# Redesigning a nanobody against a GNAT family N-acetyltransferase

The target is a GNAT family N-acetyltransferase from Actinomycetes.

Target sequence: MSAPTVTRLVEADWRAFAALRLRALDDTLGTEDRQYREELAFTASQWRRRLRAHTQFALLDGEDLVGLIGAQRQTVETVYLYSLWLEPQVRGRGLGHDLVSAAVDWACTQGARVVTLRVESGNAAARGIYRRLGFDVVAGEPATDDAAHESAPREITMSRSLG

Starting nanobody, numbered sequentially along the chain: QVQLQESGGGLVQAGGSLRLSCATSTHNIRIHTAAWFRQAPGKEREFVAVLKWKSGSADYANSVKNRFTISRDNAKNTVYLQMNSLKPEDTAVYYCAAIVLEFNGGTSQQLMNWGQGTQVTVSS

Structure prediction before any mutation:
Amino acid sequence: MSAPTVTRLVEADWRAFAALRLRALDDTLGTEDRQYREELAFTASQWRRRLRAHTQFALLDGEDLVGLIGAQRQTVETVYLYSLWLEPQVRGRGLGHDLVSAAVDWACTQGARVVTLRVESGNAAARGIYRRLGFDVVAGEPATDDAAHESAPREITMSRSLG
Amino acid sequence: QVQLQESGGGLVQAGGSLRLSCATSTHNIRIHTAAWFRQAPGKEREFVAVLKWKSGSADYANSVKNRFTISRDNAKNTVYLQMNSLKPEDTAVYYCAAIVLEFNGGTSQQLMNWGQGTQVTVSS
């Protein structure tokens, strides 16, 4: 079988994107989550609009889409990455690295100088992928204290300079 | 492409019951998730219930919890919505939707189009 590859989704892929995005939301947030239920109700037009407005990369394993990452230009210099997700059965194989790399490469082609993202402090797997790809915790990012022994789940900002 | 067909709607008095069905057009698919939505005149489409096919787990909008039950028949690739203790507020067109895996056509997953819908009218 061929190795998994990363592909950029286009508007015509809206059905596959919707299915993949909804599985990611269900896996991370659950079917009781308001965002899951709202997106489950999206029409074809709404899904197509999402793909026109945001850049999405998917991981293709054979004919199956098994991973996703979104990218959005926030300013002329900054691209924001969000919603990195892999099917549980394909985790631990370095494939998240491939998704993030593709999004960073895209940001470079767009002339961005910085790529940013937010990640839950307790998501060691994602933070490890980002760290290996040259992302660092943003200096001055408030943590309740630098010893995270008492904190509730919280998001932190990481960034990478493309210079 | 898989098609969905709802049936079982109609007119019922408040307090009554109806059972909706949503059948698929083919058996060469695997359903991952099935759902029901509804839309009353002048309102946006509203989530009603969702069922994860493999586990059988279900979840419901608060407005229908304990009155409606989503279920499935694996042999028929059919999803159902049992609606009990119906209220006039439940009057709407009910639509089914599903996330499926198709083996033909090269796409591993799709969100099916909404079906045509079936009218449920609850009179006082």

All structures and binding outcomes here come from computation rather than experiment.

## Step 1: Q109→D

Binder Q109, in CDR3, only grazes target A16. Aspartate shortens the side chain and adds a negative charge.

The variant comes out far behind the starting design in the prediction. The model cannot place it reliably on the target, and the faint original contact does not explain so large an effect.

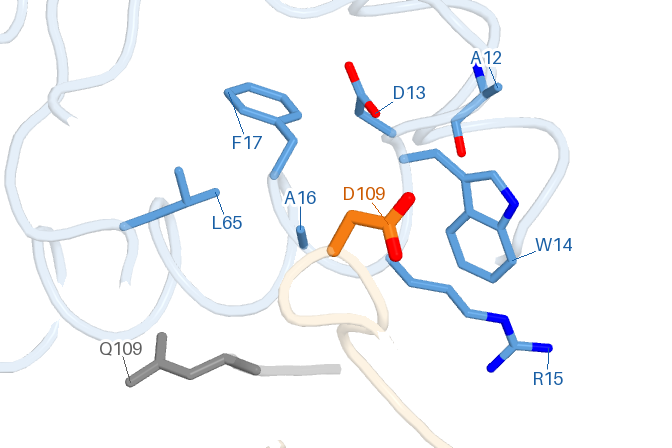
Q109→D overlaid on the earlier pose near target W14, R15 and A16, with the old side chain gray, the new one orange and target residues blue. In every panel, a dashed line is a polar contact in that particular model; some don't hold up in repeat predictions, and the text doesn't count them.

## Step 2: D59→R

Binder D59, in CDR2, hydrogen-bonds to target T31 and lies against target E32, close to its like charge. Arginine is longer and positive.

The substitution is predicted to be severely damaging, and no dependable binding pose emerges. Opposite charges might be expected to help, but arginine may be too long for the site or be repelled by nearby target R37.

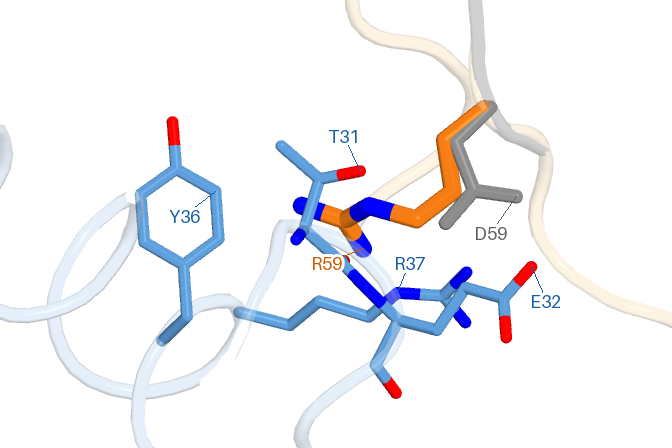
D59→R overlaid on the earlier pose, with target T31, E32, Y36 and R37.

## Step 3: I99→F

Binder I99, in CDR3, makes hydrophobic contact with A19 and L22 on a target helix. Phenylalanine replaces its branched chain with a larger, flat ring.

This variant is much less likely to bind than the start, by the model. Its position on the target becomes uncertain, perhaps because the ring does not fit the space that isoleucine fills.

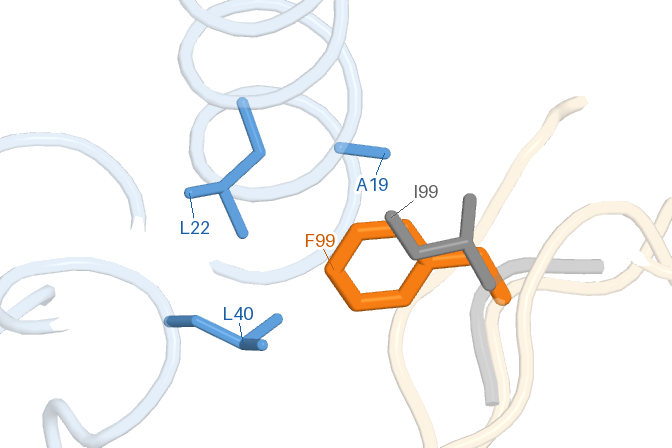
I99→F with target A19, L22 and L40.

## Step 4: M112→Y

In the starting design, CDR3 residue M112 just brushes target R15. Tyrosine introduces an aromatic ring tipped with a hydroxyl.

The result is a far poorer predicted binder. It has no trustworthy pose, so contacts cannot show whether the ring or its polar tip is responsible.

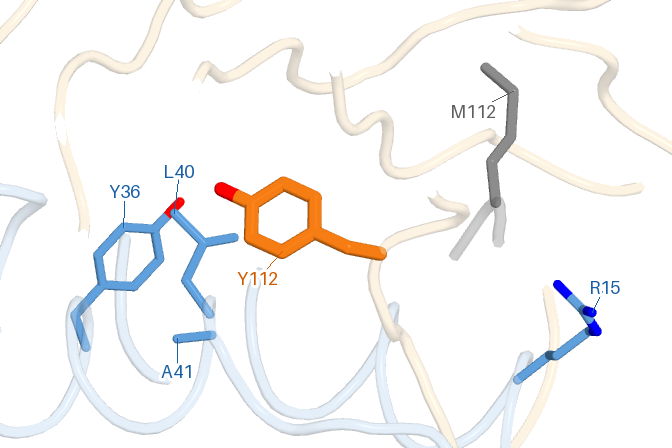
M112→Y overlaid on the earlier pose, with target R15, Y36, L40 and A41.

## Step 5: N113→Q

Binder N113, in CDR3, hydrogen-bonds to target R15. Glutamine carries the same amide on a slightly longer chain.

The substitution is predicted to be tolerated, with no clear gain, and the start remains the best design so far. Q113 still hydrogen-bonds to R15, which suggests that the flexible arginine can meet an amide at either length.

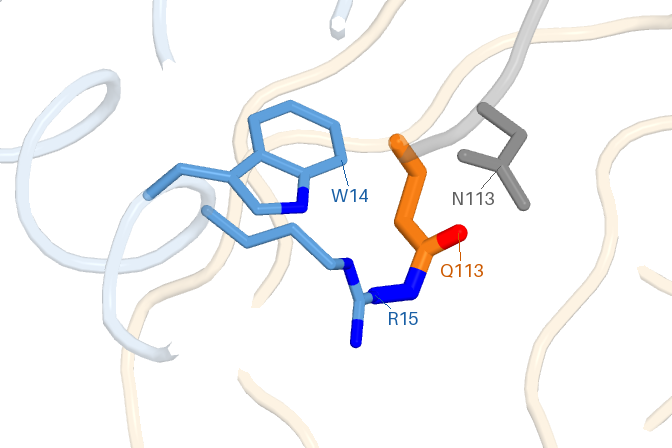
N113→Q with target W14 and R15.

## Step 6: D59→T

Binder D59 hydrogen-bonds to target T31 while holding its negative charge near target E32. Threonine is also short and polar, but neutral.

The variant comes out ahead in the prediction and becomes the best design so far. T59 hydrogen-bonds to the backbone and side chain of target T31 and to target R37, and stays in contact with E32. The gain probably reflects relief of charge repulsion together with better hydrogen bonding.

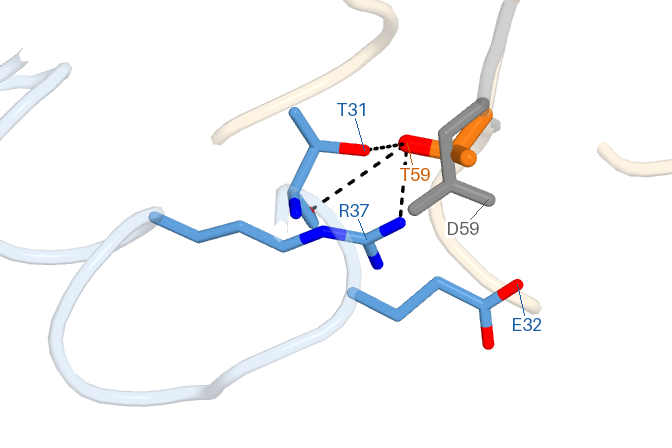
D59→T with target T31, E32 and R37.

## Step 7: T59→I

The newly adopted T59 hydrogen-bonds to target T31 and R37 and rests against E32. Isoleucine keeps its branching but is larger and lacks the hydroxyl.

By the model, this variant is far less likely to bind than the best design so far. I59 touches E32 but makes none of those hydrogen bonds. Elsewhere, binder F47 parts from target L40, binder V50 from target T31, and the backbone of binder Y60 loses its hydrogen bond to target R37. A bulkier nonpolar group seems to unsettle the surrounding patch.

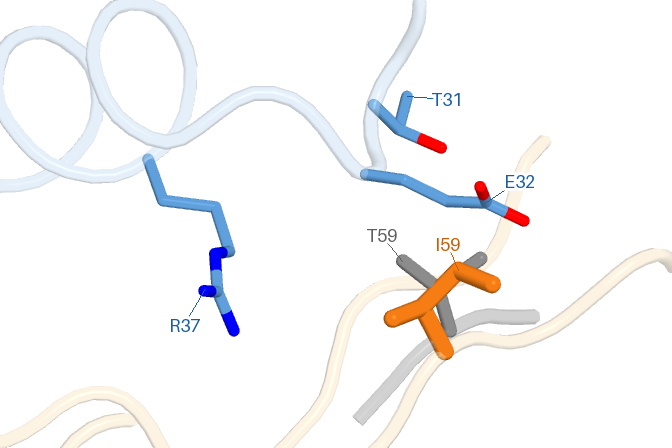
T59→I with target T31, E32 and R37.

## Step 8: T59→P

Proline now replaces binder T59, the hydrogen-bonding partner of target T31 and R37, bringing a compact ring that restricts the backbone.

This is a poorer predicted binder, so threonine stays. P59 lies against target T31 and E32 without hydrogen bonding. Its small size may explain why it costs less than isoleucine, while both results point to the value of the hydroxyl.

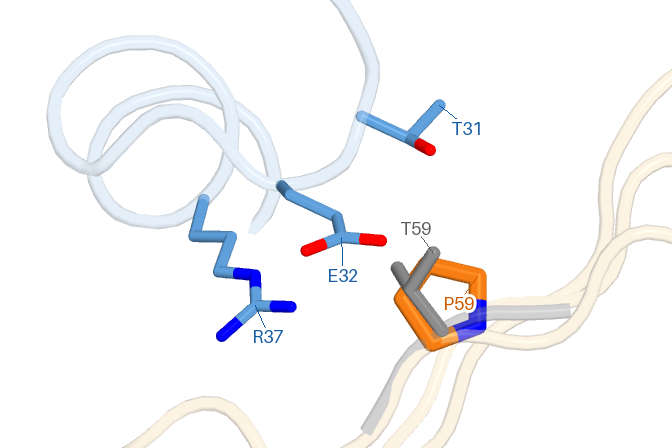
T59→P with target T31, E32 and R37.

## Step 9: I99→F

Phenylalanine replaces binder I99 again, this time in the design carrying T59. The isoleucine sits against target A19 and L22.

The variant falls far behind in the prediction. F99 keeps contact with L22 and reaches target L40, but leaves A19. Together with step 3, this suggests that the site depends on shape as well as hydrophobicity.

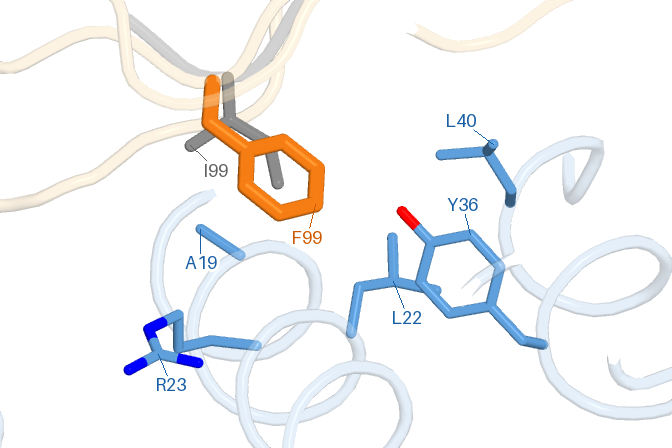
I99→F with target A19, L22, R23, Y36 and L40.

## Step 10: K52→V

Binder K52, in CDR2, forms a salt bridge with target D26. Valine is short and uncharged.

The substitution is predicted to be damaging and is dropped. V52 only skims target D26 and T31, so the missing salt bridge is the likely cost. Lysine has both the reach and the charge to pair with this aspartate.

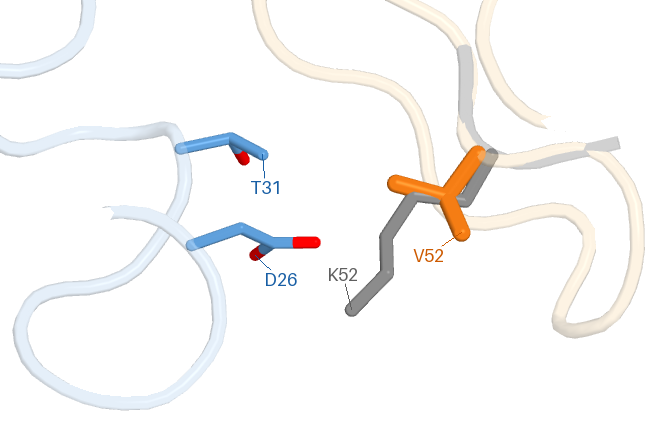
K52→V with target D26 and T31.

## Step 11: V50→E

Binder V50, also in CDR2, nestles against target T31 and L40. Glutamate adds length and a negative charge.

The model makes this variant much less likely to bind and finds no convincing placement for it. Burying a carboxylate beside leucine would probably strip away its water without supplying a compensating partner.

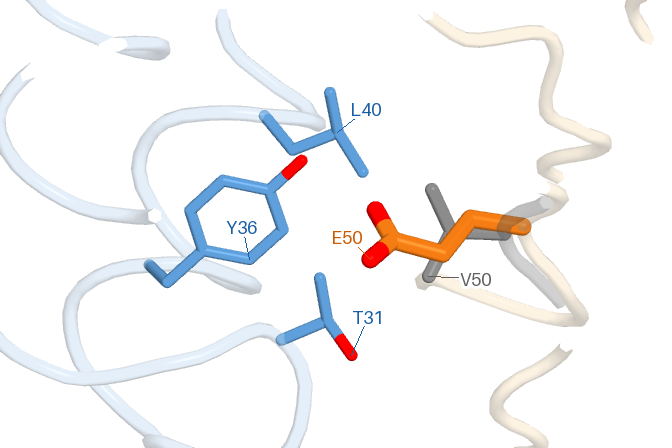
V50→E overlaid on the earlier pose, with target T31, Y36 and L40.

## Step 12: M112→F

In the best design so far, binder M112 is more engaged than at the start. Its backbone hydrogen-bonds to target R15, and its side chain rests on target A18 and L22. Phenylalanine is likewise nonpolar, but stiffer.

The substitution is predicted to be advantageous and is carried forward alongside T59. F112 keeps the same hydrogen bonds and packing partners, so the contacts alone do not explain the gain. The ring may fill the hydrophobic surface more fully, or lose less freedom on binding than methionine does.

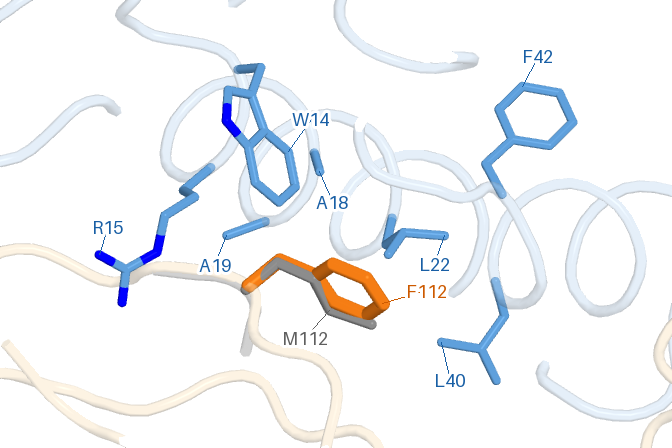
M112→F with target W14, R15, A18, A19, L22, L40 and F42.

## Step 13: F112→Y

Binder F112 covers target A18 and L22 while its backbone bonds to target R15. Tyrosine adds only a hydroxyl to the ring.

The variant is a much poorer predicted binder than the best design so far and, as in step 4, has no reliable pose. Since phenylalanine fits, the hydroxyl is the likely problem, either crowding the site or lacking a partner in nonpolar surroundings.

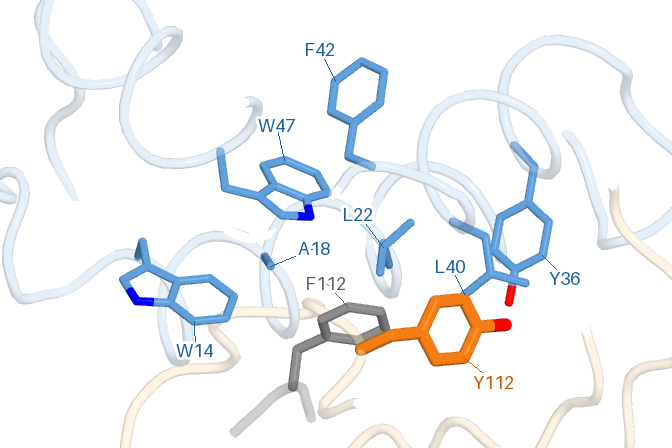
F112→Y overlaid on the earlier pose, with target W14, A18, L22, Y36, L40, F42 and W47.

## Step 14: S108→G

Binder S108, in CDR3, makes only glancing contact with target E63 and D64. Glycine removes the side chain and frees the backbone.

This variant is more likely to bind, by the model, and becomes the best design so far. The backbone of G108 hydrogen-bonds to target E63. Among its binder neighbors, T107 trades packing against E63 for a backbone hydrogen bond, Q109 settles against E63, and the Q110 backbone bonds to target D64. Glycine probably lets the loop bend so that its backbone meets this acidic patch.

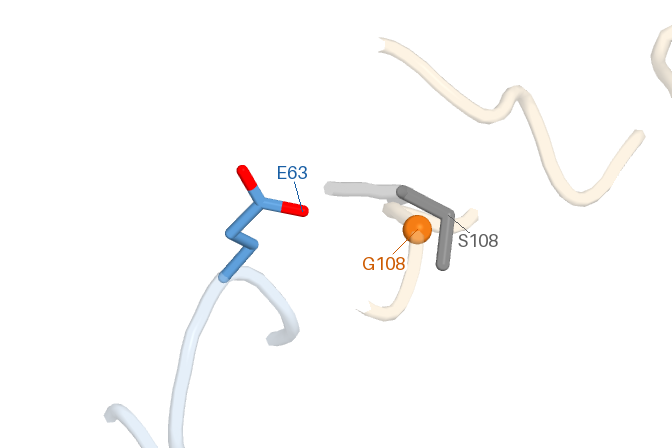
S108→G with target E63.

## Step 15: Q109→I

Binder Q109 now lies against target E63. Isoleucine exchanges its polar amide for a branched hydrocarbon.

The variant comes out behind in the prediction, and glutamine is kept. I109 scarcely reaches target A16, E63 and D64. New contacts from binder R45 to target T43 and from binder F112 to target L40 apparently do not compensate. Taken with step 1, this suggests that a neutral, polar side chain suits the position.

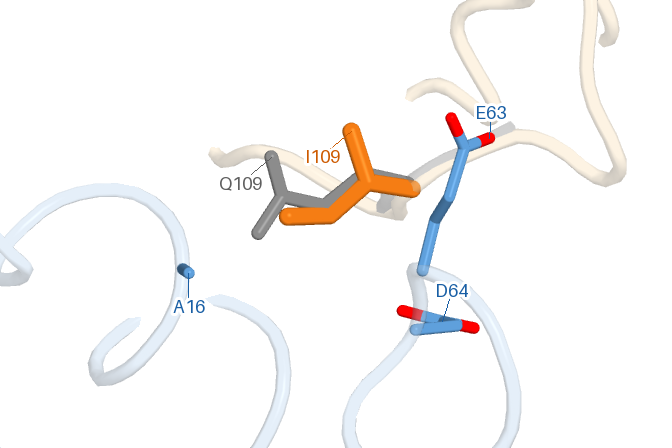
Q109→I with target A16, E63 and D64.

## The resulting design and what the target wants

The best design overall carries D59→T/S108→G/M112→F. It comes out far ahead of the start in the prediction, with a confidently modelled interface.

Final sequence: QVQLQESGGGLVQAGGSLRLSCATSTHNIRIHTAAWFRQAPGKEREFVAVLKWKSGSATYANSVKNRFTISRDNAKNTVYLQMNSLKPEDTAVYYCAAIVLEFNGGTGQQLFNWGQGTQVTVSS

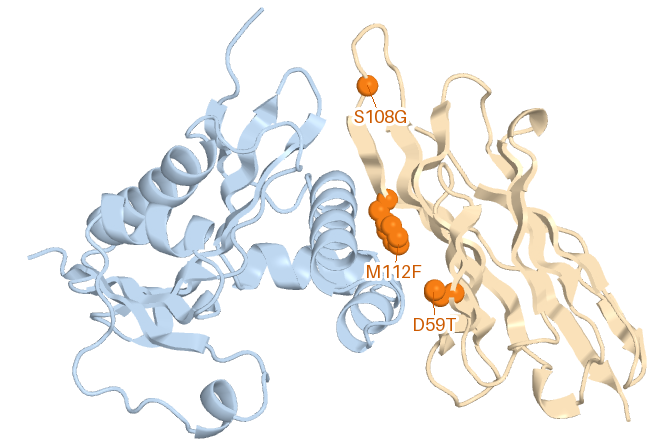
The final complex, with the target pale blue, the binder pale orange and the side chains that differ from the start as orange spheres.

The predictions favor a closely fitted hydrophobic center on the target's helices: isoleucine at binder position 99 against target A19 and L22, phenylalanine at 112 against A18 and L22, and valine at 50 against L40. Binder framework residues F37, F47 and W114 extend this surface around target L40 and A41, though no step tests them.

Around that center, they favor matched polar groups: lysine at binder position 52 for target D26, threonine's small neutral hydroxyl at 59 for target T31 and R37, and an amide of either length at 113 for target R15, which also forms a salt bridge with binder E102. Beside target E63 and D64, they prefer flexible glycine at 108 and polar glutamine at 109.

The model disfavors a ring at binder position 99, a hydroxyl on the ring at 112, an acid at 50 or 109, and arginine at 59. It also argues against nonpolar replacements at 52, 59 and 109.